# Nanobody substitutions against an Erwinia DUF4054 protein

Target, a DUF4054 domain-containing protein from Erwinia (possibly a single domain of it): MSNLLNINAEEIITLFRKHFPDLPENMESSVSAILVTEPPQEVNAEVTLSGQGEGHLVHCQIIEGYSNICTGKAAPPIFPLQLASTGTLSSADYALLFRETAHFYLAASLALTGILFYNAEKQQLLGIYTGSAIASDDSVSFVLAGGWHSKTLD

Starting binder, a 122-residue nanobody (VHH): QVQLVESGGGLVQAGGSLRLSCAASGRTSSIDKIGWFRQAPGKERDIVAAINLDTGRIYYADSVKGRFTISRDNAKNTVYLQMNSLKPEDTAVYYCNAYYYSRGDAAWLYSWGQGTQVTVSS

Predicted structure:
């Protein structure tokens, strides 16, 4: 029997191809490769939306093993949006993820929240967030520019 | 690559009704959500109602619940706002707004209509 990663991979692929038809042709195989890596490489993370006026920001904060946070600017939502999700961040290479992320794609449904992290060329999938559904919205899709940094600034 | 034109505004007595239309043109199959917003003089633009065209989910601001109804006609690419039991406080310019995917920009973008005036006299 496939583990939970295979089930989550199909859900992520379906959600993202629907909302982002222009993602690379290799998106599906790249998602599968990251999520079925053995042993699984994943850390706990949280995703939140913060902001006021036109300054809405999506944050993906790692909560174990690393102090890194990824931030990107989101378009202001039409529906009132309260995005708070807990889940896991999977990557084959966290150092590469932290160094080279330049774009990321967020999609959320009533079932789950996902983020695909890409390099500047939008050709290499560097990491995947999978987490709980958002509490107060219908469906959400953002294309974001941004990268990772350490919260420890001292 | 999505254009929106509002119509149906006008002058109406308190307690009356109006139906606003938001006609979409261009690449309308790429539209995810349409919302109605209103702006009274000296105030910021506030959400009134919204519809997710993929799921059919609908939102209403508390101030209009039970009085306003948002609906769609897919054949005409038009979203409507039926406004009943109108109050002087509903006086504003009403705008529709679409959130859509632009393949040319590889991005999700907003398009706004130019607005239609609604005036409710007491």
């Amino acid at each position: 029997m496939s583990n939970l990663l295979n089930i989550n991979a199909e859900e992520i692929i379906t959600l993202f191809r629907k909302h982002f038809p222009d993602l690379p042709e290799n998106m599906e195989s790249s998602v599968s490769a990251i999520l079925v890596t053995e042993p699984p490489q994943e850390v706990n993370a949280e995703v939140t939306l913060s902001g006021q006026g036109e300054g809405h920001l999506v944050h993906c904060q790692i909560i174990e093993g690393y102090s890194n946070i990824c931030t990107g600017k989101a378009a202001p939502p039409i529906f009132p949006l309260q995005l708070a999700s807990t889940g896991t961040l999977s990557s084959a290479d966290y150092a590469l993820l932290f160094r080279e992320t330049a774009h990321f794609y967020l999609a959320a449904s009533l079932a789950l929240t996902g983020i695909l992290f890409y390099n500047a060329e939008k050709q290499q999938l560097l990491g995947i967030y999978t987490g709980s559904a958002i509490a107060s919205d219908d469906s959400v899709s953002f294309v974001l520019a941004g990268g990772w940094h350490s919260k420890t600034l001292d | 690559q999505v254009q929106l034109v509002e119509s149906g505004g006008g002058l109406v007595q308190a307690g009356g009704s109006l139906r606003l239309s938001c006609a979409a043109s261009g690449r309308t199959s790429s539209i995810d959500k349409i919302g109605w917003f209103r702006q009274a003089p000296g105030k910021e633009r506030d959400i009134v109602a919204a519809i997710n065209l993929d799921t059919g989910r609908i939102y209403y601001a508390d101030s209009v619940k039970g009085r306003f109804t948002i609906s769609r006609d897919n054949a005409k690419n038009t979203v409507y706002l039926q406004m009943n039991s109108l109050k002087p406080e509903d006086t504003a310019v009403y705008y529709c707004n679409a959130y859509y995917y632009s393949r040319g920009d590889a991005a999700w973008l907003y398009s706004w209509g130019q607005g239609t005036q609604v005036t409710v006299s007491s």

The target site is mostly loops: Phe20 to Leu23, Gln52 to Glu54, the hydrophobic stretch from Ala75 to Pro80, Lys122, and Asp137 to Ser139. A helix contributes His19, and strands contribute Tyr105, Ser141 and Val143.

All structures and binding effects here are computed, and only experiments could confirm them. Numbering runs sequentially along each chain and follows no antibody scheme. Substitutions lie in the binder's three variable loops, CDR1 to CDR3, and each round is compared with the reference, the best design so far.

## Round 1: Tyr59→Trp

This substitution enlarges an aromatic side chain in CDR2. The starting design cannot be placed reliably on the target, so the partners of Tyr59 are unknown. The variant should, by prediction, bind less tightly than the reference. Its placement is also uncertain, leaving the loss unexplained, and it is dropped.

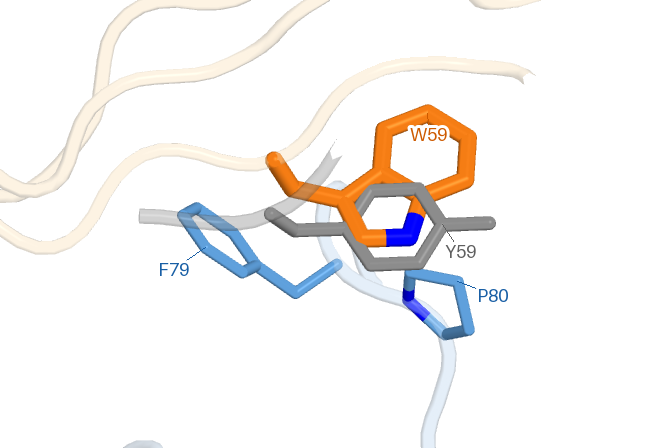
Tyr59→Trp near target Phe79 and Pro80, with the old side chain gray, the new one orange and target residues blue. In every panel, a dashed line is a polar contact in that particular model; a bond that most other predictions lack is treated as absent in the text.

## Round 2: Ala50→Tyr, Tyr99→Thr

CDR2 gains an aromatic ring and CDR3 loses one, at positions with no known partners. Predicted affinity goes down, and the reference stays. No dependable structure shows which substitution is responsible.

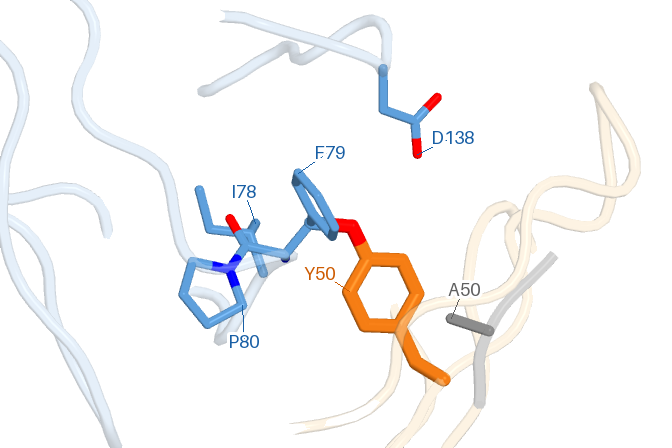
Ala50→Tyr near target Ile78, Phe79, Pro80 and Asp138.

## Round 3: Arg57→Tyr, Ala98→Arg

A positive charge leaves CDR2 and another enters CDR3, with the original contacts unresolved. Given these substitutions, the variant is expected to fall short of the reference. Its binding geometry is too uncertain to suggest why, and neither is kept.

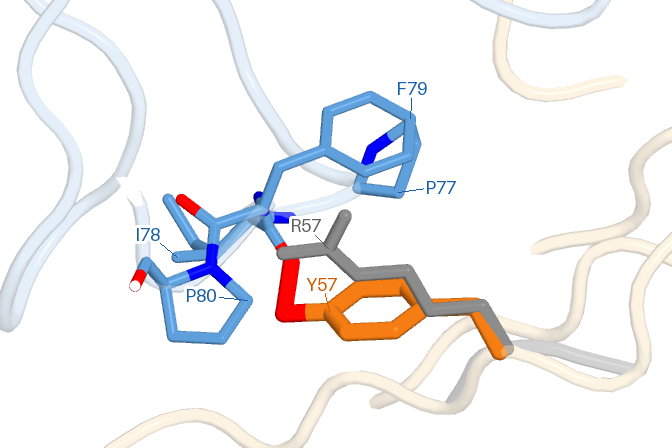
Arg57→Tyr near target Pro77 to Pro80, with the old binder laid onto the new pose.

## Round 4: Asp32→Asn, Asn52→Val, Tyr110→Thr

CDR1 loses a charge, CDR2 an amide and CDR3 a ring, none with an assigned partner. Taken together, the substitutions appear to disfavor binding in the model. They yield no trustworthy contacts to interpret and are set aside.

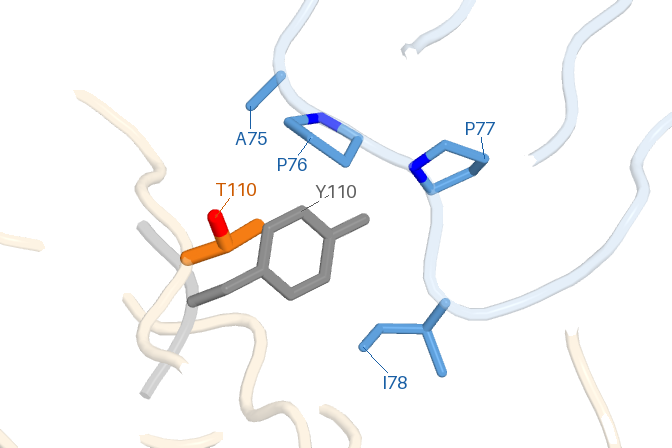
Tyr110→Thr near target Ala75 to Ile78.

## Round 5: Ile51→Leu, Asp54→Ile

In CDR2, whose starting contacts are unknown, one side chain changes its branching and an acid becomes hydrophobic. With this pair, predicted binding holds about steady. The variant can be placed on the target: Leu51 grazes target Phe79, and Ile54 finds no lasting partner. Such marginal contact may explain the lack of gain. The reference is unchanged.

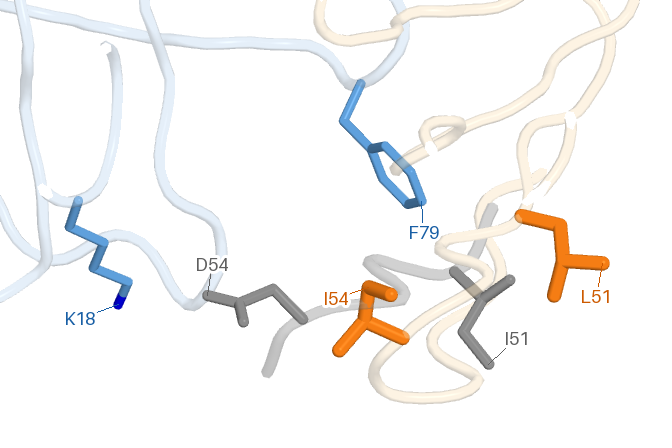
Ile51→Leu and Asp54→Ile with target Lys18 and Phe79.

## Round 6: Tyr101→Phe

This substitution removes a hydroxyl from CDR3, where the tyrosine's contacts are undetermined. The variant is predicted to bind less tightly than the reference and is discarded. Since only the hydroxyl differs, it may supply a useful hydrogen bond, though neither structure is reliable enough to show one.

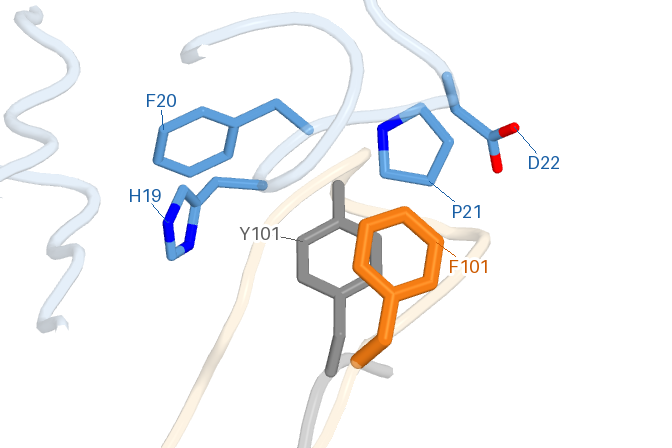
Tyr101→Phe near target His19 to Asp22.

## Round 7: Asp32→Asn, Ile34→Thr, Tyr99→Gln

Two CDR1 residues and one in CDR3, all without established contacts, become neutral and polar. Computed affinity is roughly flat, so the reference stays. The complex remains poorly defined, and the individual effects could be small or could cancel.

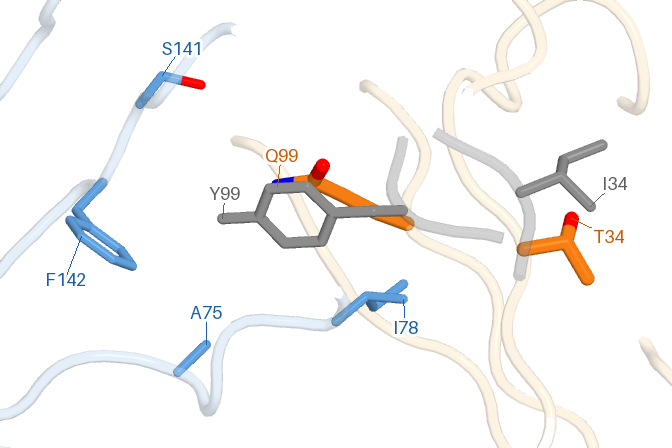
Tyr99→Gln and Ile34→Thr near target Ala75, Ile78, Ser141 and Phe142.

## Round 8: Asp54→Tyr, Tyr59→Ser, Tyr99→Arg

These substitutions relocate a tyrosine within CDR2 and add a positive charge to CDR3. What the old residues touch is unknown. Given all three, the variant is expected to trail the reference. No credible contacts account for this, and none of the three carries forward.

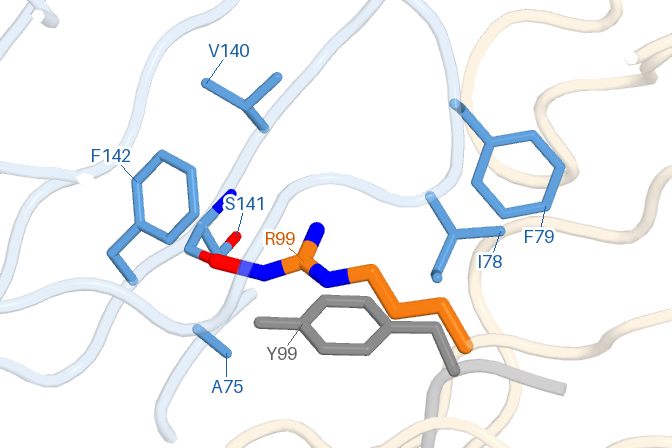
Tyr99→Arg near target Ala75, Ile78, Phe79 and Val140 to Phe142.

## Round 9: Asn52→Trp, Thr55→Pro, Tyr59→Lys

CDR2, still without mapped contacts, receives a bulky ring, a backbone constraint and a positive charge. As a group, these appear to disfavor modelled binding. The cause cannot be read from the uncertain complex, and the starting design remains the reference.

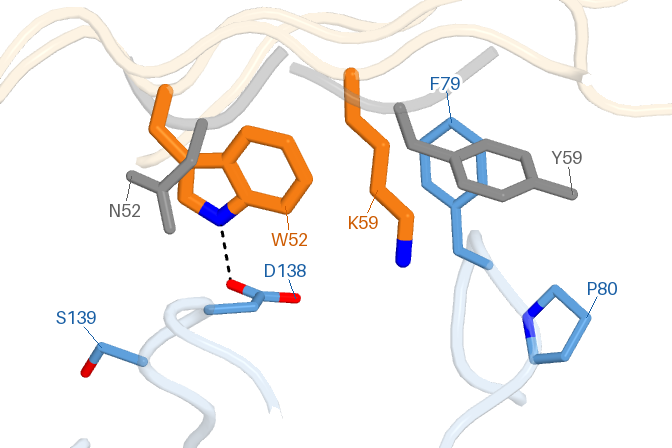
Asn52→Trp and Tyr59→Lys near target Phe79, Pro80, Asp138 and Ser139.

## Round 10: Ala50→Pro, Tyr99→Glu, Leu109→Pro

CDR2 gains a proline, and CDR3 an acid and a proline, replacing residues with no known partners. With these substitutions, predicted binding improves, and the variant becomes the reference.

The binder now has a well-defined position. Pro50 rests against target Ile78 and Phe79, while Glu99 lies against target Ile78 and hydrogen-bonds to its backbone. Pro109 makes no persistent contact. A compact, nonpolar proline plausibly suits this hydrophobic loop, and either proline might stiffen the binder, but no single substitution can be credited.

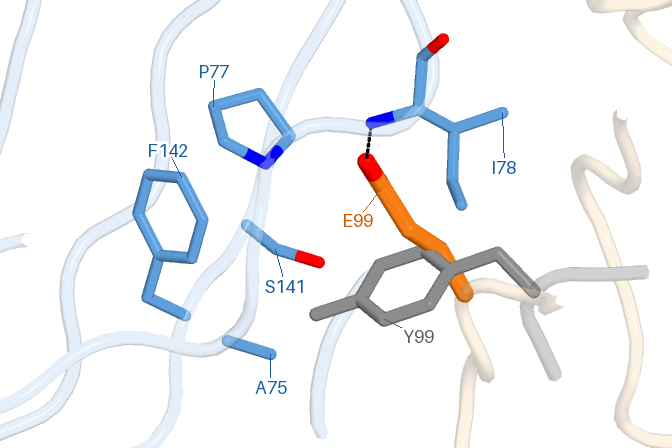
Tyr99→Glu near target Ala75, Pro77, Ile78, Ser141 and Phe142.

## Round 11: Ile51→Met, Asn52→Arg, Arg57→Val

In CDR2, Ile51 only brushes target Phe79. Asn52 contacts target Phe79 and Asp138, hydrogen-bonding to the latter, and Arg57 lies against target Asp137 and hydrogen-bonds to its backbone. The variant should bind far less tightly than the reference, according to the prediction, and is dropped. It no longer settles into a reliable position, possibly because the hydrogen bonds to the target's acidic loop are disrupted.

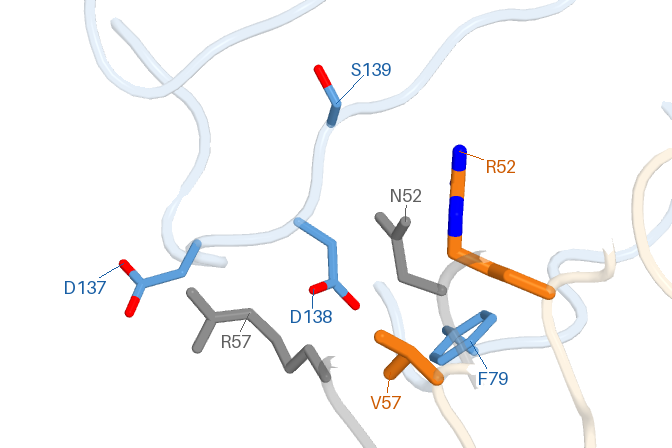
Asn52→Arg and Arg57→Val near target Phe79 and Asp137 to Ser139.

## Round 12: Tyr59→Trp, Glu99→Arg, Gly104→Ala

Tyr59 in CDR2 sits against target Phe79 and Pro80. In CDR3, Glu99 engages target Ile78, and the Gly104 backbone hydrogen-bonds to target Tyr105 and Lys122. Predicted affinity goes up, and all three substitutions enter the reference.

Trp59 covers the same two residues with a larger ring. Arg99 hydrogen-bonds to the backbone and side chain of target Ser141, and Ala104 has no stable partner. Elsewhere, binder Lys33 and Arg57 gain salt bridges to target Asp138 and Asp137, respectively, and binder Asn97 replaces Lys33 against target Ile78.

Reversing a negative charge may suit this acidic site, although the effects are not separated. Trp59 alone (round 1) and Arg99 in combination (round 8) fare worse on the starting design, so any benefit probably depends on the surrounding sequence.

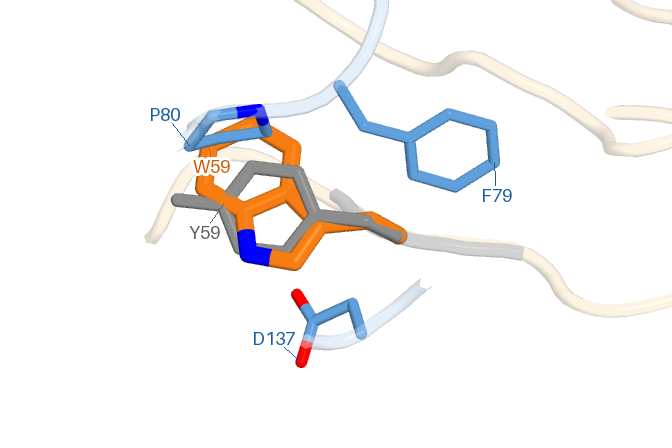
Tyr59→Trp near target Phe79, Pro80 and Asp137.

## Round 13: Lys33→Thr, Arg57→Lys, Ile58→Val

Lys33 in CDR1 meets three target residues, lying against Phe79, pairing with Asp138 and hydrogen-bonding to the Ser139 backbone. In CDR2, Arg57 holds target Asp137 by a salt bridge and a backbone hydrogen bond, while Ile58 skims target Phe79. Given these substitutions, the variant is expected to fall far short of the reference, and is not kept.

Its placement becomes uncertain. Threonine cannot form a salt bridge, and lysine lacks arginine's hydrogen-bonding geometry, so a poorer match to the target's aspartates is a likely cause.

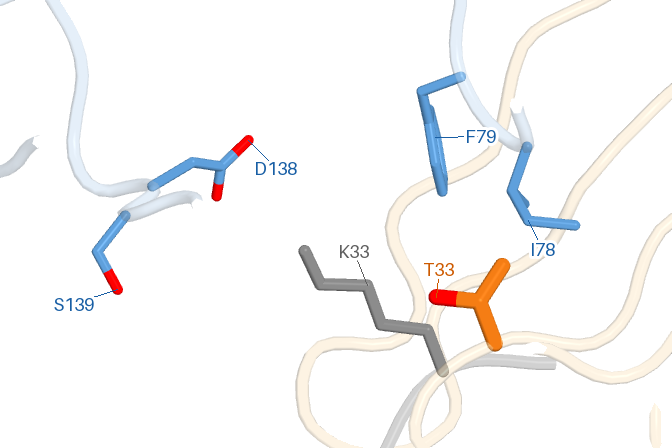
Lys33→Thr near target Ile78, Phe79, Asp138 and Ser139.

## Round 14: Ile51→Met, Asp105→Gln

Ile51 in CDR2 and Asp105 in CDR3 make only glancing contact with target Phe79 and Lys122, respectively. Taken as a pair, the substitutions appear binding-neutral in the model, and the reference stays. The new side chains touch the same partners just as lightly. This tolerance of Met51 suggests that the loss in round 11 comes mainly from binder position 52, 57 or both.

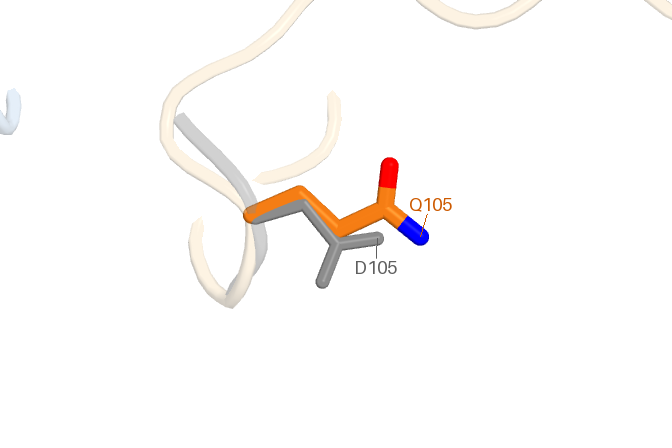
Asp105→Gln, with no target residue close enough to be drawn.

## Round 15: Arg103→Lys

Arg103 in CDR3 lies against target Asp22 and forms a salt bridge with it. With lysine here, predicted binding improves, and the variant becomes the reference.

Lys103 preserves both interactions, and binder Arg57 gains contact with target Phe79. The gain belongs to this one substitution, but the unchanged local contacts do not explain it. Lysine's smaller charged group may simply fit better.

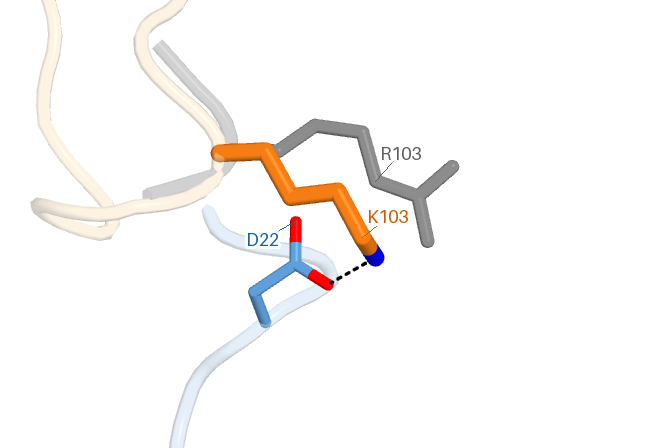
Arg103→Lys near target Asp22.

## Round 16: Leu53→Phe, Ala107→Gly

Leu53 in CDR2 has no consistent target partner, while Ala107 in CDR3 rests on target Val143. The variant is predicted to bind more tightly than the reference and replaces it.

Phe53 also lacks a regular partner, and Gly107 only grazes target Phe20 and Val143. The added interactions lie elsewhere: binder Lys33 regains target Ile78, and framework Trp112 contacts and hydrogen-bonds to target Glu54. A small, flexible glycine may let CDR3 settle differently, though an indirect effect of Phe53 is also possible.

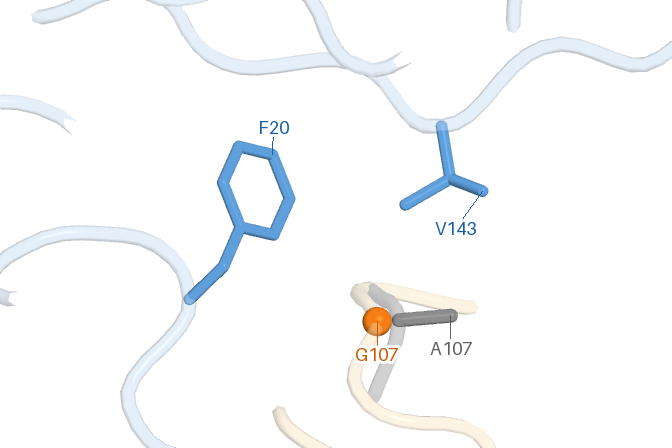
Ala107→Gly near target Phe20 and Val143.

## Round 17: Arg57→Tyr, Ile58→Arg, Tyr101→Arg

In CDR2, Arg57 contacts target Phe79 and Asp137, hydrogen-bonding to the latter's backbone, and Ile58 brushes target Phe79. Tyr101 in CDR3 lies over target Pro21 and Asp22, hydrogen-bonding to the aspartate's backbone and side chain. Computed affinity drops sharply, and the reference stands.

No dependable complex emerges. Replacing two hydrogen-bonding residues probably disturbs two target loops at once, and the added arginines do not appear to compensate.

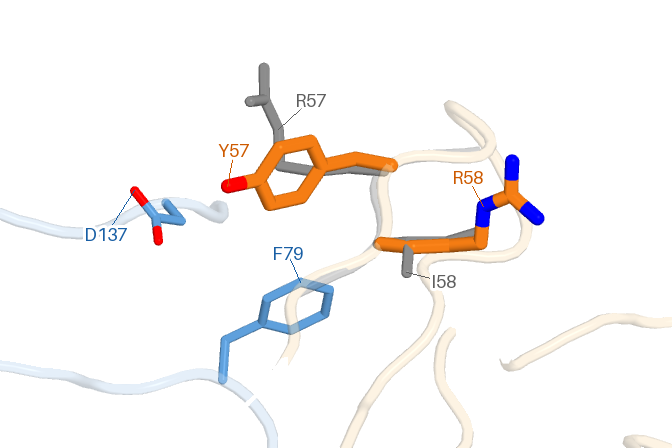
Arg57→Tyr and Ile58→Arg near target Phe79 and Asp137, with the variant laid onto the earlier design's pose.

## Round 18: Pro50→Arg, Tyr101→Met

Pro50 in CDR2 sits against target Ile78 and Phe79, and Tyr101 in CDR3 engages target Pro21 and Asp22. Given both substitutions, the variant is expected to fall well below the reference in binding, and is discarded.

It cannot be positioned with confidence. Arginine likely brings too much bulk and charge to a hydrophobic contact, and methionine cannot reproduce tyrosine's hydrogen bonds. Either could account for the large loss.

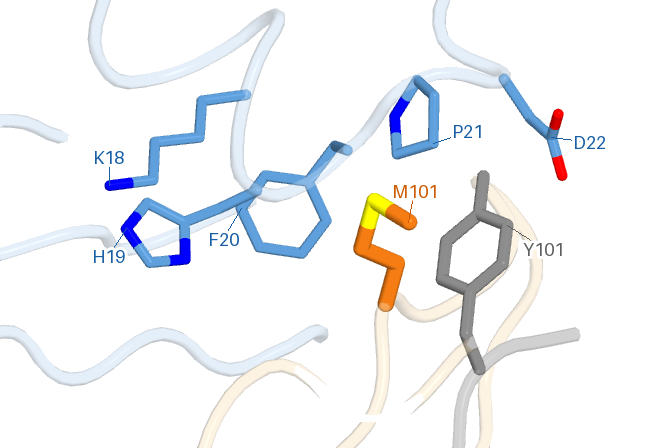
Tyr101→Met near target Lys18 to Asp22.

## The final design

The best design is the round 16 variant, predicted to bind far better than the start, with a confidently modelled interface. It carries Ala50→Pro, Leu53→Phe, Tyr59→Trp, Tyr99→Arg, Arg103→Lys, Gly104→Ala, Ala107→Gly and Leu109→Pro.

Final sequence: QVQLVESGGGLVQAGGSLRLSCAASGRTSSIDKIGWFRQAPGKERDIVAPINFDTGRIWYADSVKGRFTISRDNAKNTVYLQMNSLKPEDTAVYYCNARYYSKADAGWPYSWGQGTQVTVSS

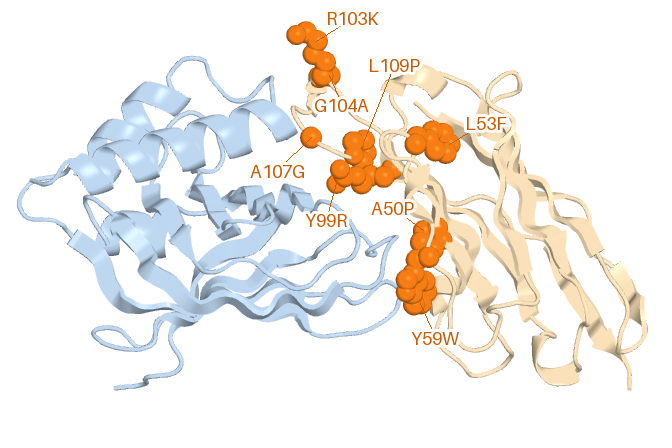
The final complex, with the target pale blue, the binder pale orange and side chains that differ from the start as orange spheres.

## What this target wants from a binder

The predictions favor nonpolar cover for target Ile78, Phe79 and Pro80. The binder supplies compact Pro50 and aromatic Trp59, alongside Phe37 and Ile47 from its framework.

Around that patch, they favor positive charges and well-placed hydrogen bonds. Binder Lys33 and Asn52 meet target Asp138, Arg57 meets target Asp137, and Arg99 meets target Ser141. Target Asp22 takes binder Tyr101 and a positive residue at 103, preferably lysine over arginine. Binder Arg45, Tyr110 and Trp112 engage target Glu54, and binder Trp108 meets target His19 and Phe20, although no round isolates these four binder residues.

The predictions argue against removing the Tyr101 hydroxyl or replacing the partners of target Asp137 and Asp138. Bulky residues at binder position 50 also look unfavorable. Only the hydroxyl warning rests on a single substitution; the others come from combinations. Lightly engaged binder positions 51 and 105 tolerate the modest changes of round 14, but show no predicted gain from them.